# A nanobody on the cysteine loops of a Sphingosinicella DUF35 protein

The surface covered by this nanobody was built mainly from loops, where cysteines and exposed leucines sat beside arginines. It belonged to the target, a DUF35 domain-containing protein from Sphingosinicella. Nothing here was measured in a laboratory: the structures and the effects on binding were all computational predictions.

Target sequence: MTIHLQTCTACGAHQYPERDLCRTCLSDALVRTENDGRGRLIAATTLHRSLEPDTALPLRIGTVALDADVRVIAFLGDGVQPGDRVALKAAADAEQNQVFTAEKDPADA

Starting nanobody: QVQLQESGGGLVQAGGSLRLSCAASGSTSSIDVAGWYRQAPGKEREFVAGINRDGDTYYADSVKGRFTISRDNDTVYLQMNSLKPEDTAVYYCAAAAEVGGNYFDIEPYWGQGTQVTVSS

Co-folded model of the target and the binder:
């Protein structure tokens, strides 16, 4: 659906993961905000597994540059390549941290 | 590691001025943002001012127009004018650096603090 980032109310910068101080101005005026998770995939790693039939699907991960000027690591949906516009979805891990998956942005990424 | 040392604190009458300095040493080329916090007895540490690598400055509402932050390479300054008794606190310098392009694990470095006392 959406992702969450921290936003500094003093300078407007966004950041992830959550920290005590703003990475841009050092203010502690940080709030958790919803974000549409839209950005561009800038780097990817693809593992090939055609010779290991009982192993899980290839683990594809990459670095996404969000429009909010935040970089995050995400698992990649099928066919997502560097340069593509993507939208992130988040799920919680056991420690309630966000785990991102990037899929091609339907708006012709 | 970055080490921070404040100086310039002291006793001043209300309406007076002080200039704090924060000297940084160590691996200082990676510092992206620096600033000042203060803590009065019995209160939480509060943000005073910050300055980033591009020279943009940020101030708490309580000090805007009276305090000016500036930076000269490895030294951060806080010019404090029109001081009020409410400005009495220990002032801490802080600095932080980004680690890697797509990974931010910023741990701020803190100085030991310098006492500023404003008498009425």

Residues were numbered sequentially along each chain, with no antibody numbering scheme. Each candidate made two substitutions in the incumbent, meaning the best design so far, and was compared with it. Because the substitutions came in pairs, no outcome could be assigned to one alone.

## CDR1 and CDR2 over the cysteine loops

The first candidate had methionine in place of Tyr58 in CDR2 and glutamine in place of Glu107 in CDR3. The tyrosine had rested against the target's Cys11 and Cys25, while the glutamate had no lasting contact. It ranked far worse than the starting design, and its position on the target was uncertain. A flexible methionine may have covered the cysteines less well than a flat ring.

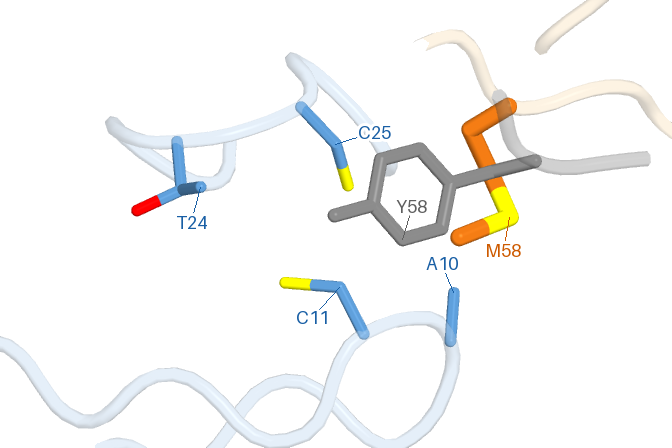
Methionine in place of Tyr58 near Cys11 and Cys25, with the old side chain gray, the new one orange and the target's residues blue. Only one of the repeated predictions is pictured each time, with dashes for its possible hydrogen bonds; a bond that most other predictions lack is treated as absent in the text.

Next came tryptophan in place of Gly35 in CDR1, with tyrosine in place of Phe104 in CDR3. The glycine had grazed the target's Leu26, and the phenylalanine had no regular partner. This pair ranked worse. No reliable binding arrangement emerged, possibly because a large indole could not fit where there had been no side chain.

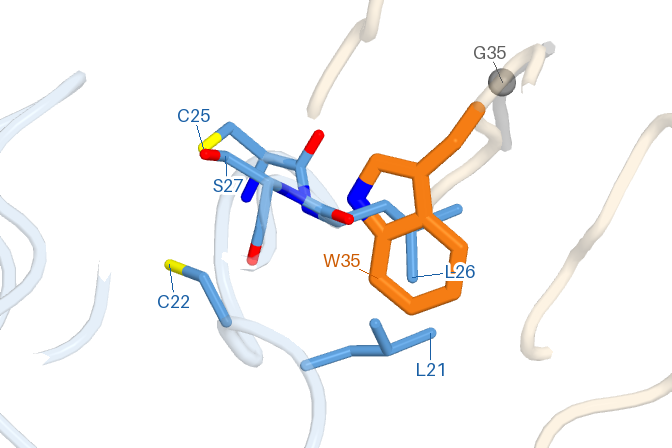
Tryptophan in place of Gly35, overlaid on the incumbent's pose, near the target's Leu21, Cys25 and Leu26.

Leucine in place of Tyr58 was combined with isoleucine in place of Phe104. Of the two old rings, only the tyrosine had steady contacts, with the target's Cys11 and Cys25. The result ranked far worse, and the model could not place it with confidence. Leucine kept the site hydrophobic, so the shape and reach of tyrosine may have mattered as well.

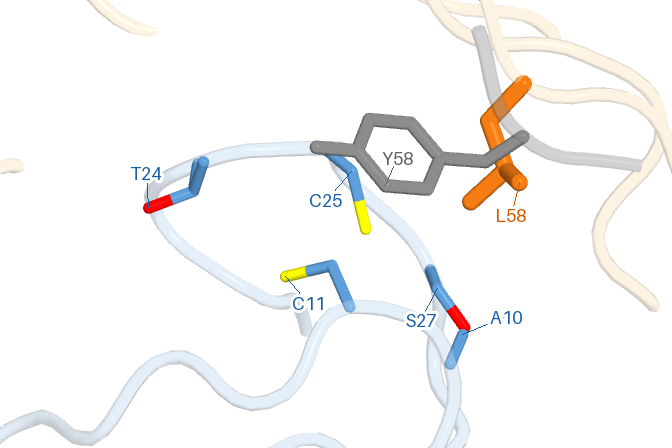
Leucine in place of Tyr58 beside the target's Cys11, Thr24 and Cys25.

Another candidate carried phenylalanine in place of Val33 in CDR1 and glutamine in place of Asn52 in CDR2. The valine had nestled against the target's Thr24, Cys25 and Leu26, and the asparagine had brushed Thr24. It ranked far worse, with no dependable pose. Both replacements were larger, which suggested crowding against this loop.

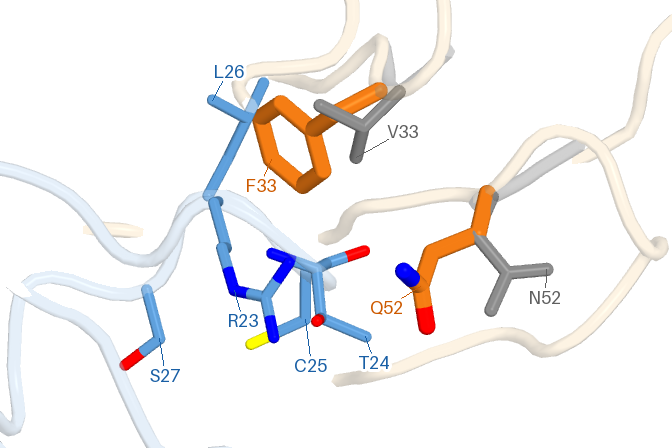
Phenylalanine in place of Val33 and glutamine in place of Asn52, overlaid on the incumbent's pose, near the target's Thr24, Cys25 and Leu26.

## CDR3 and the target's arginines

Within CDR3, aspartate went in place of Asn102 and leucine in place of Phe104. The asparagine had only skimmed the target's Arg71, and the phenylalanine had no consistent contact. The candidate ranked worse and could not be positioned reliably. An acid near an arginine looked reasonable chemically, and the old contacts did not explain the loss.

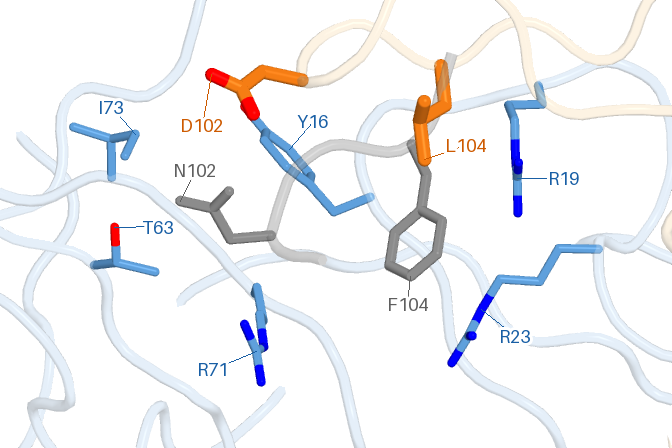
Leucine in place of Phe104 and aspartate in place of Asn102 near the target's Arg19, Arg23 and Arg71.

Leucine in place of Tyr58 was then paired with tyrosine in place of Asp105. Tyr58 had covered the target's Cys11 and Cys25, while Asp105 had lain against Arg19 and formed a salt bridge with it. This ranked far worse, leaving the binding mode unresolved. Removing the charge could have hurt, but the same leucine had already appeared in a poor candidate with Asp105 intact.

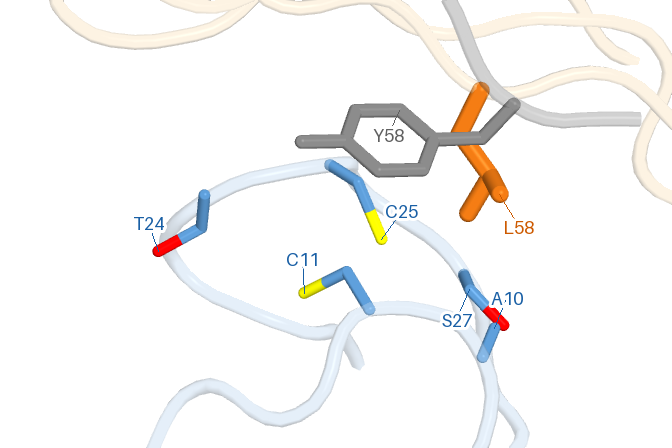
Leucine in place of Tyr58 near the target's Cys11, Cys25 and Ser27.

The following candidate had glutamate in place of Asp32 in CDR1 and leucine in place of Ile106 in CDR3. The aspartate had no steady partner, and the isoleucine had lightly touched the target's Arg19 and Arg23. It ranked far better and became the incumbent, so both substitutions were carried forward.

Leu106 leaned on the target's Arg23 and hydrogen-bonded to Arg19 through its own backbone, while Glu32 just reached Arg23. Elsewhere, the binder's Val33 gained contact with Arg23, Tyr58 with Thr24, and Tyr103 with Arg71, although Asp105 stopped lying against Arg19. Arginine offers a hydrocarbon stem as well as a charged tip, so a leucine and a longer acid could both have suited it. Moving the side-chain branch away from the backbone at position 106 may also have helped CDR3 settle.

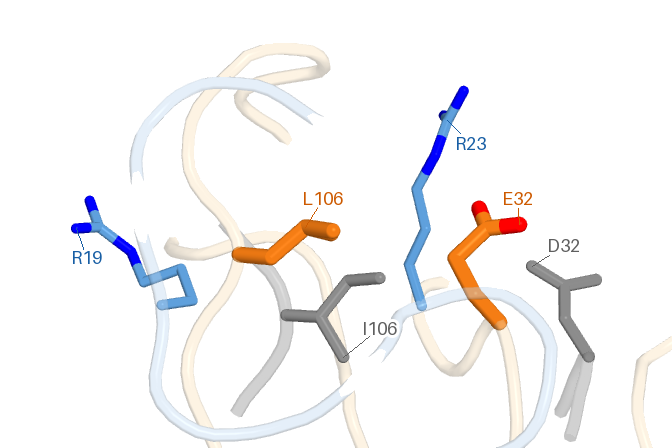
Leucine in place of Ile106 and glutamate in place of Asp32 beside the target's Arg19 and Arg23.

On that background came leucine in place of Gly50 in CDR2 and threonine in place of Leu106. The glycine had been in faint contact with the target's Cys25 and Leu26, and Leu106 had engaged Arg19 and Arg23. The pair ranked far worse, and no trustworthy complex was predicted. Leucine may have overfilled the space at position 50, while threonine offered less hydrophobic surface and, like isoleucine, branched close to the backbone.

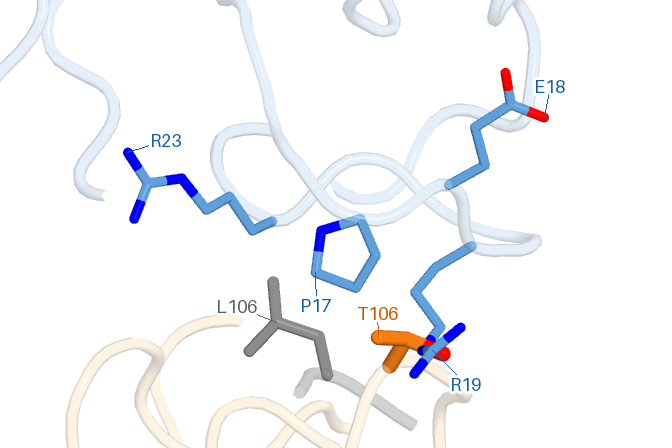
Threonine in place of Leu106, overlaid on the incumbent's pose, near the target's Arg19 and Arg23.

## Around Leu26 and the neighboring strands

Arginine in place of Val33 came with glycine in place of Phe104. The valine had contacted the target's loop from Arg23 to Leu26, and in this incumbent the phenylalanine lay across the strand residues Thr63, Arg71, Val72 and Ile73. The candidate ranked far worse, without a settled pose. It put a long positive side chain near the target's Arg23 and removed the ring from the strands, either of which could have been costly.

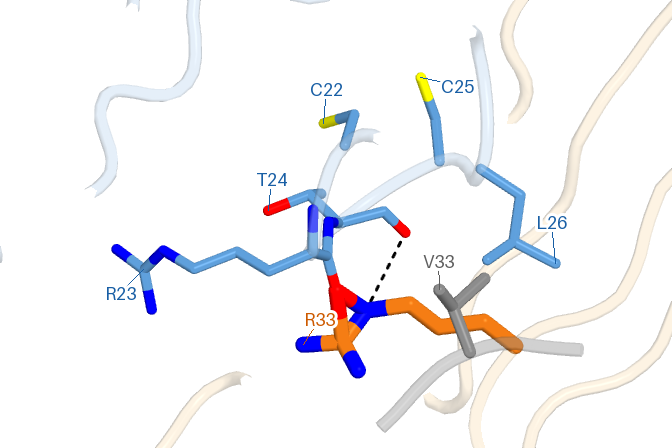
Arginine in place of Val33 beside the target's loop from Cys22 to Leu26.

Two CDR1 substitutions followed: aspartate in place of Val33 and aspartate in place of Gly35. The valine had sat against the target's Arg23 through Leu26, with the glycine just touching Leu26. They ranked far worse, and the placement was unreliable. Burying carboxylates against a leucine probably cost too much lost hydration, despite the nearby arginine. Aromatic, basic and acidic replacements for the compact, nonpolar Val33 had all accompanied large losses.

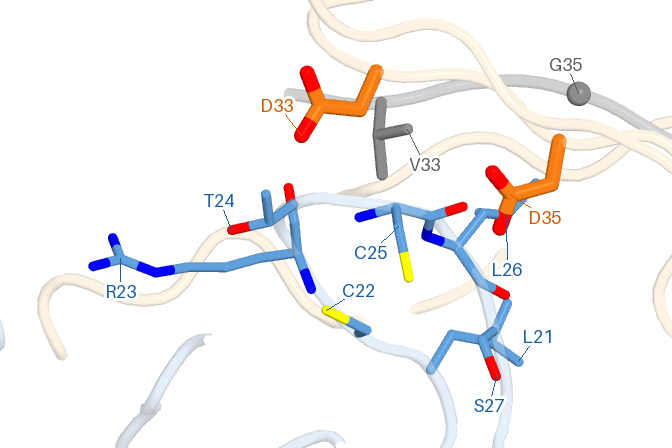
Aspartates in place of Val33 and Gly35, overlaid on the incumbent's pose, near the target's Arg23, Cys25 and Leu26.

Glutamine in place of Gly50 was tested alongside threonine in place of Phe104. The glycine had skirted the target's Cys25 and Leu26, while the phenylalanine had covered Thr63 and Arg71 through Ile73. This combination ranked far worse. Its contacts could not be read with confidence, but glutamine plausibly lacked room, and threonine was probably too small to span the strand surface.

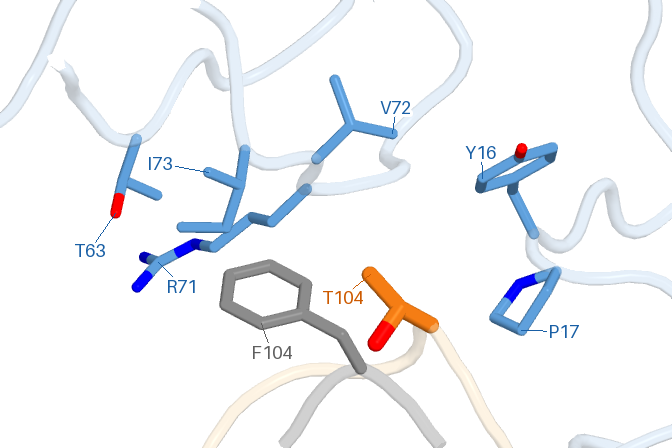
Threonine in place of Phe104, overlaid on the incumbent's pose, near the target's Thr63, Arg71, Val72 and Ile73.

Then came glutamine in place of Tyr58 and aspartate in place of Ala95, at the base of CDR3. The tyrosine had pressed against the target's Thr24 and Cys25, and the alanine had grazed Leu26. The candidate ranked far worse and had no clear docking position. Loss of the ring and a new charge beside the target's leucine were both plausible causes.

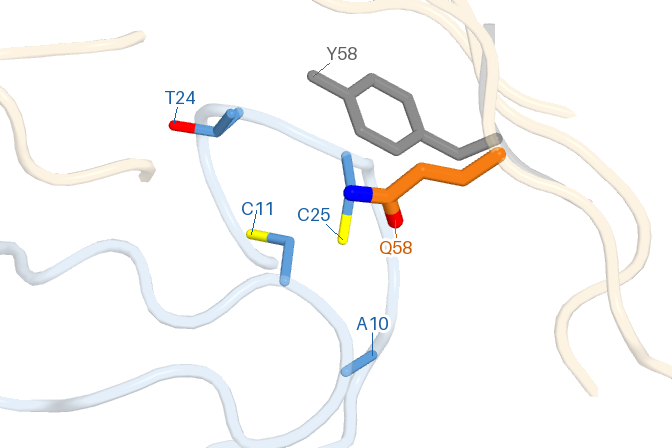
Glutamine in place of Tyr58, overlaid on the incumbent's pose, near the target's Cys11, Thr24 and Cys25.

Serine in place of Asn52 was joined by proline in place of Ala95. The old residues had made only light contact, with the target's Thr24 and Leu26 respectively. The pair ranked far worse, with an uncertain pose. Such faint contacts explained little, though proline lacks a backbone NH and might have distorted the strand leading into CDR3.

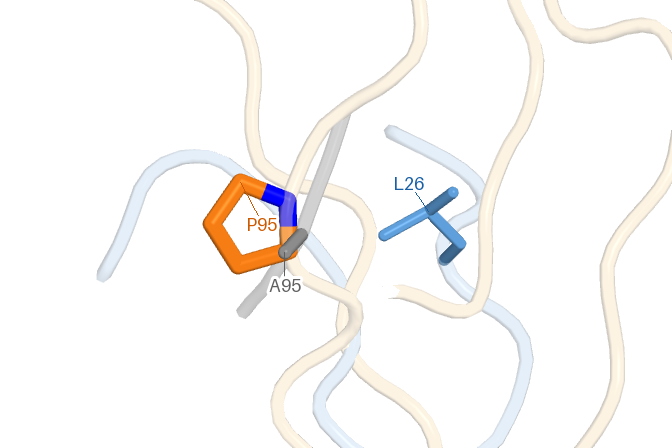
Proline in place of Ala95, overlaid on the incumbent's pose, beside the target's Leu26.

## The edges near Leu21 and Thr24

A further candidate had serine in place of Ala34 in CDR1 and alanine in place of Pro108 in CDR3. The old alanine had brushed the target's Leu26, and the proline had rested on Leu21. It ranked far better and took over as the incumbent, with both substitutions kept.

Ser34 still only brushed Leu26, and Ala108 still rested on Leu21. The differences appeared elsewhere: the binder's Asn52 gained a hydrogen bond to the backbone of the target's Thr24, and Tyr103 gained one to the backbone of Arg71. The salt bridge from Asp105 to the target's Arg19 disappeared. The effect therefore seemed indirect, perhaps because removing proline's constraint or adding serine's hydroxyl adjusted the loops.

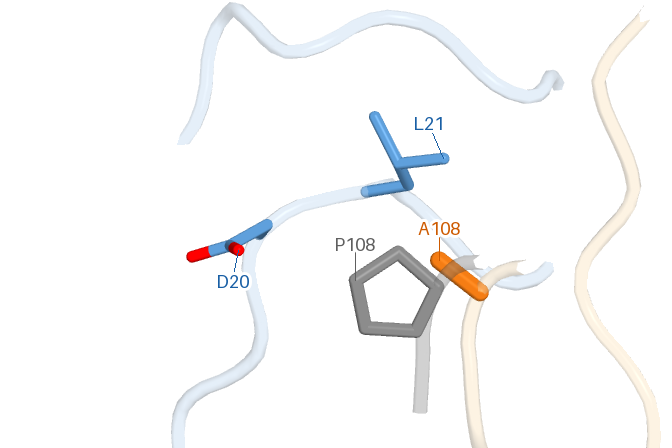
Alanine in place of Pro108 beside the target's Asp20 and Leu21.

In CDR2, glutamate in place of Asn52 was combined with serine in place of Tyr58. The asparagine had hydrogen-bonded to the backbone of the target's Thr24, and the tyrosine had covered Cys11, Thr24 and Cys25. This ranked far worse, and no convincing pose was found. Glutamate could not donate a hydrogen bond as an amide could, and serine probably left the cysteines largely uncovered.

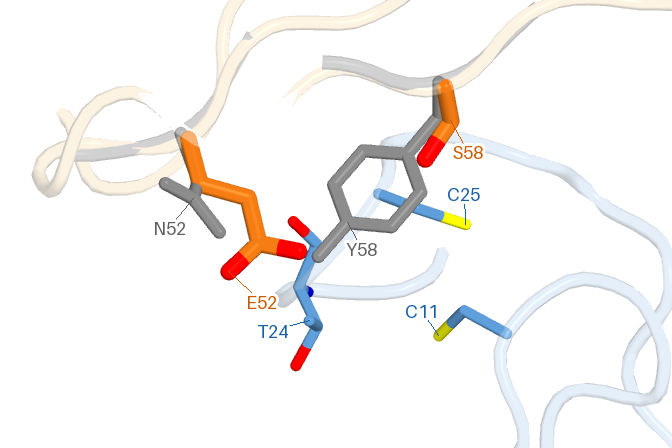
Serine in place of Tyr58 and glutamate in place of Asn52, overlaid on the incumbent's pose, near the target's Cys11, Thr24 and Cys25.

Serine in place of Tyr58 was also tried with methionine in place of Tyr103. Tyr58 had contacted the target's Cys11, Thr24 and Cys25. Tyr103 had lain against Arg23 and Arg71, hydrogen-bonding through its own backbone to Arg23 and also to the backbone of Arg71. The candidate ranked far worse.

Ser58 only grazed Cys25, and Met103 kept just the backbone hydrogen bond to Arg23. The binder's Glu32 lost the salt bridge it had by then formed with Arg23, and Phe104 lost contact with Val72. Tyr37 gained contact with the target's Asp28, and Asp105 recovered its salt bridge to Arg19, but these evidently did not make up for the surface the two rings had covered.

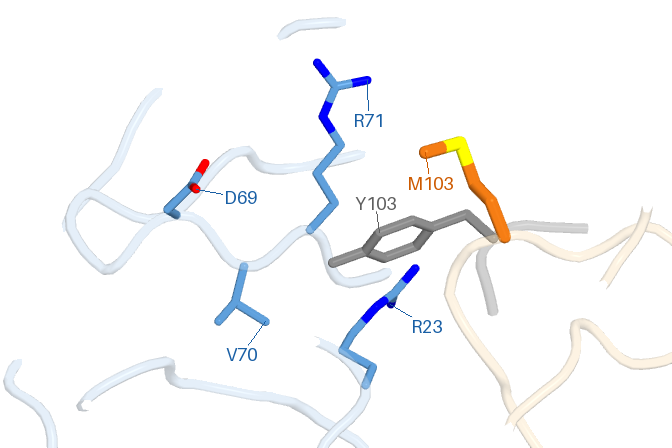
Methionine in place of Tyr103 near the target's Arg23, Asp69, Val70 and Arg71.

Tyrosine in place of Gly50 was paired with tyrosine in place of Asp105. The glycine had marginal contact with the target's Cys25, as had the aspartate with Arg19. The result ranked far worse, and its orientation on the target remained in doubt. As with leucine and glutamine at position 50, lack of room was a likely explanation.

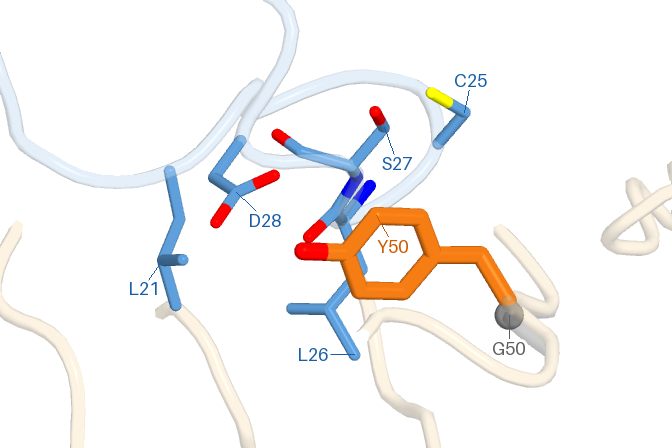
Tyrosine in place of Gly50, overlaid on the incumbent's pose, near the target's Cys25, Leu26 and Ser27.

## The interface as a whole

The best design overall carried glutamate in place of Asp32, serine in place of Ala34, leucine in place of Ile106 and alanine in place of Pro108. It ranked far better than the start, and its interface was predicted with confidence.

Final nanobody: QVQLQESGGGLVQAGGSLRLSCAASGSTSSIEVSGWYRQAPGKEREFVAGINRDGDTYYADSVKGRFTISRDNDTVYLQMNSLKPEDTAVYYCAAAAEVGGNYFDLEAYWGQGTQVTVSS

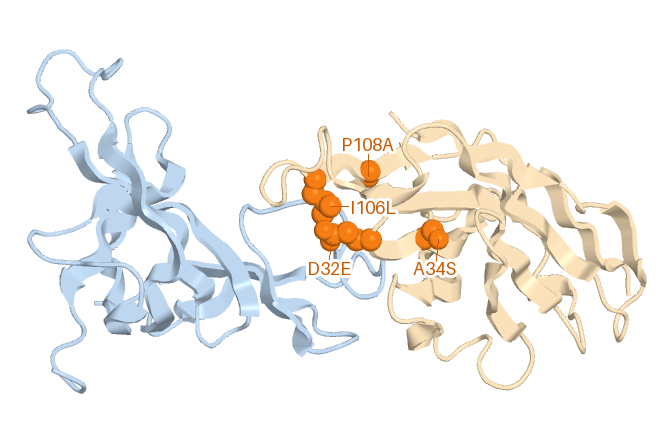
The whole final complex, with the target pale blue, the binder pale orange and the side chains that differ from the start as orange spheres.

The predictions favored a close, largely nonpolar fit over the target's cysteine loops and leucines. The binder's compact Val33 sat against Arg23 through Leu26, the Tyr58 ring covered Cys11, Thr24 and Cys25, and the Asn52 amide met the Thr24 backbone. Ala108 and the framework's Tyr37 and Trp110 surrounded the target's Leu21. Tyr37 also hydrogen-bonded to the backbone of Leu26 and Asp28, while Phe47 lay on Leu26 and Ser27. These framework residues were never varied.

Around the target's Arg23, the predictions favored acids for the charged tip, at binder positions 32 and 98, together with the nonpolar surfaces of Tyr103 and Leu106. The rings of Tyr103 and Phe104 extended the interface onto the strand at Arg71 through Ile73. The target's Arg19 was held by the backbone of Phe104 and Leu106, and its salt bridge with Asp105 appeared dispensable.

Within the limits of paired substitutions, the predictions argued against bulk at the binder's Gly35 and Gly50, charge at positions 33, 35 and 95, proline at 95, and loss of the rings at 58, 103 and 104. They favored keeping those residues and making modest changes in the loops around them.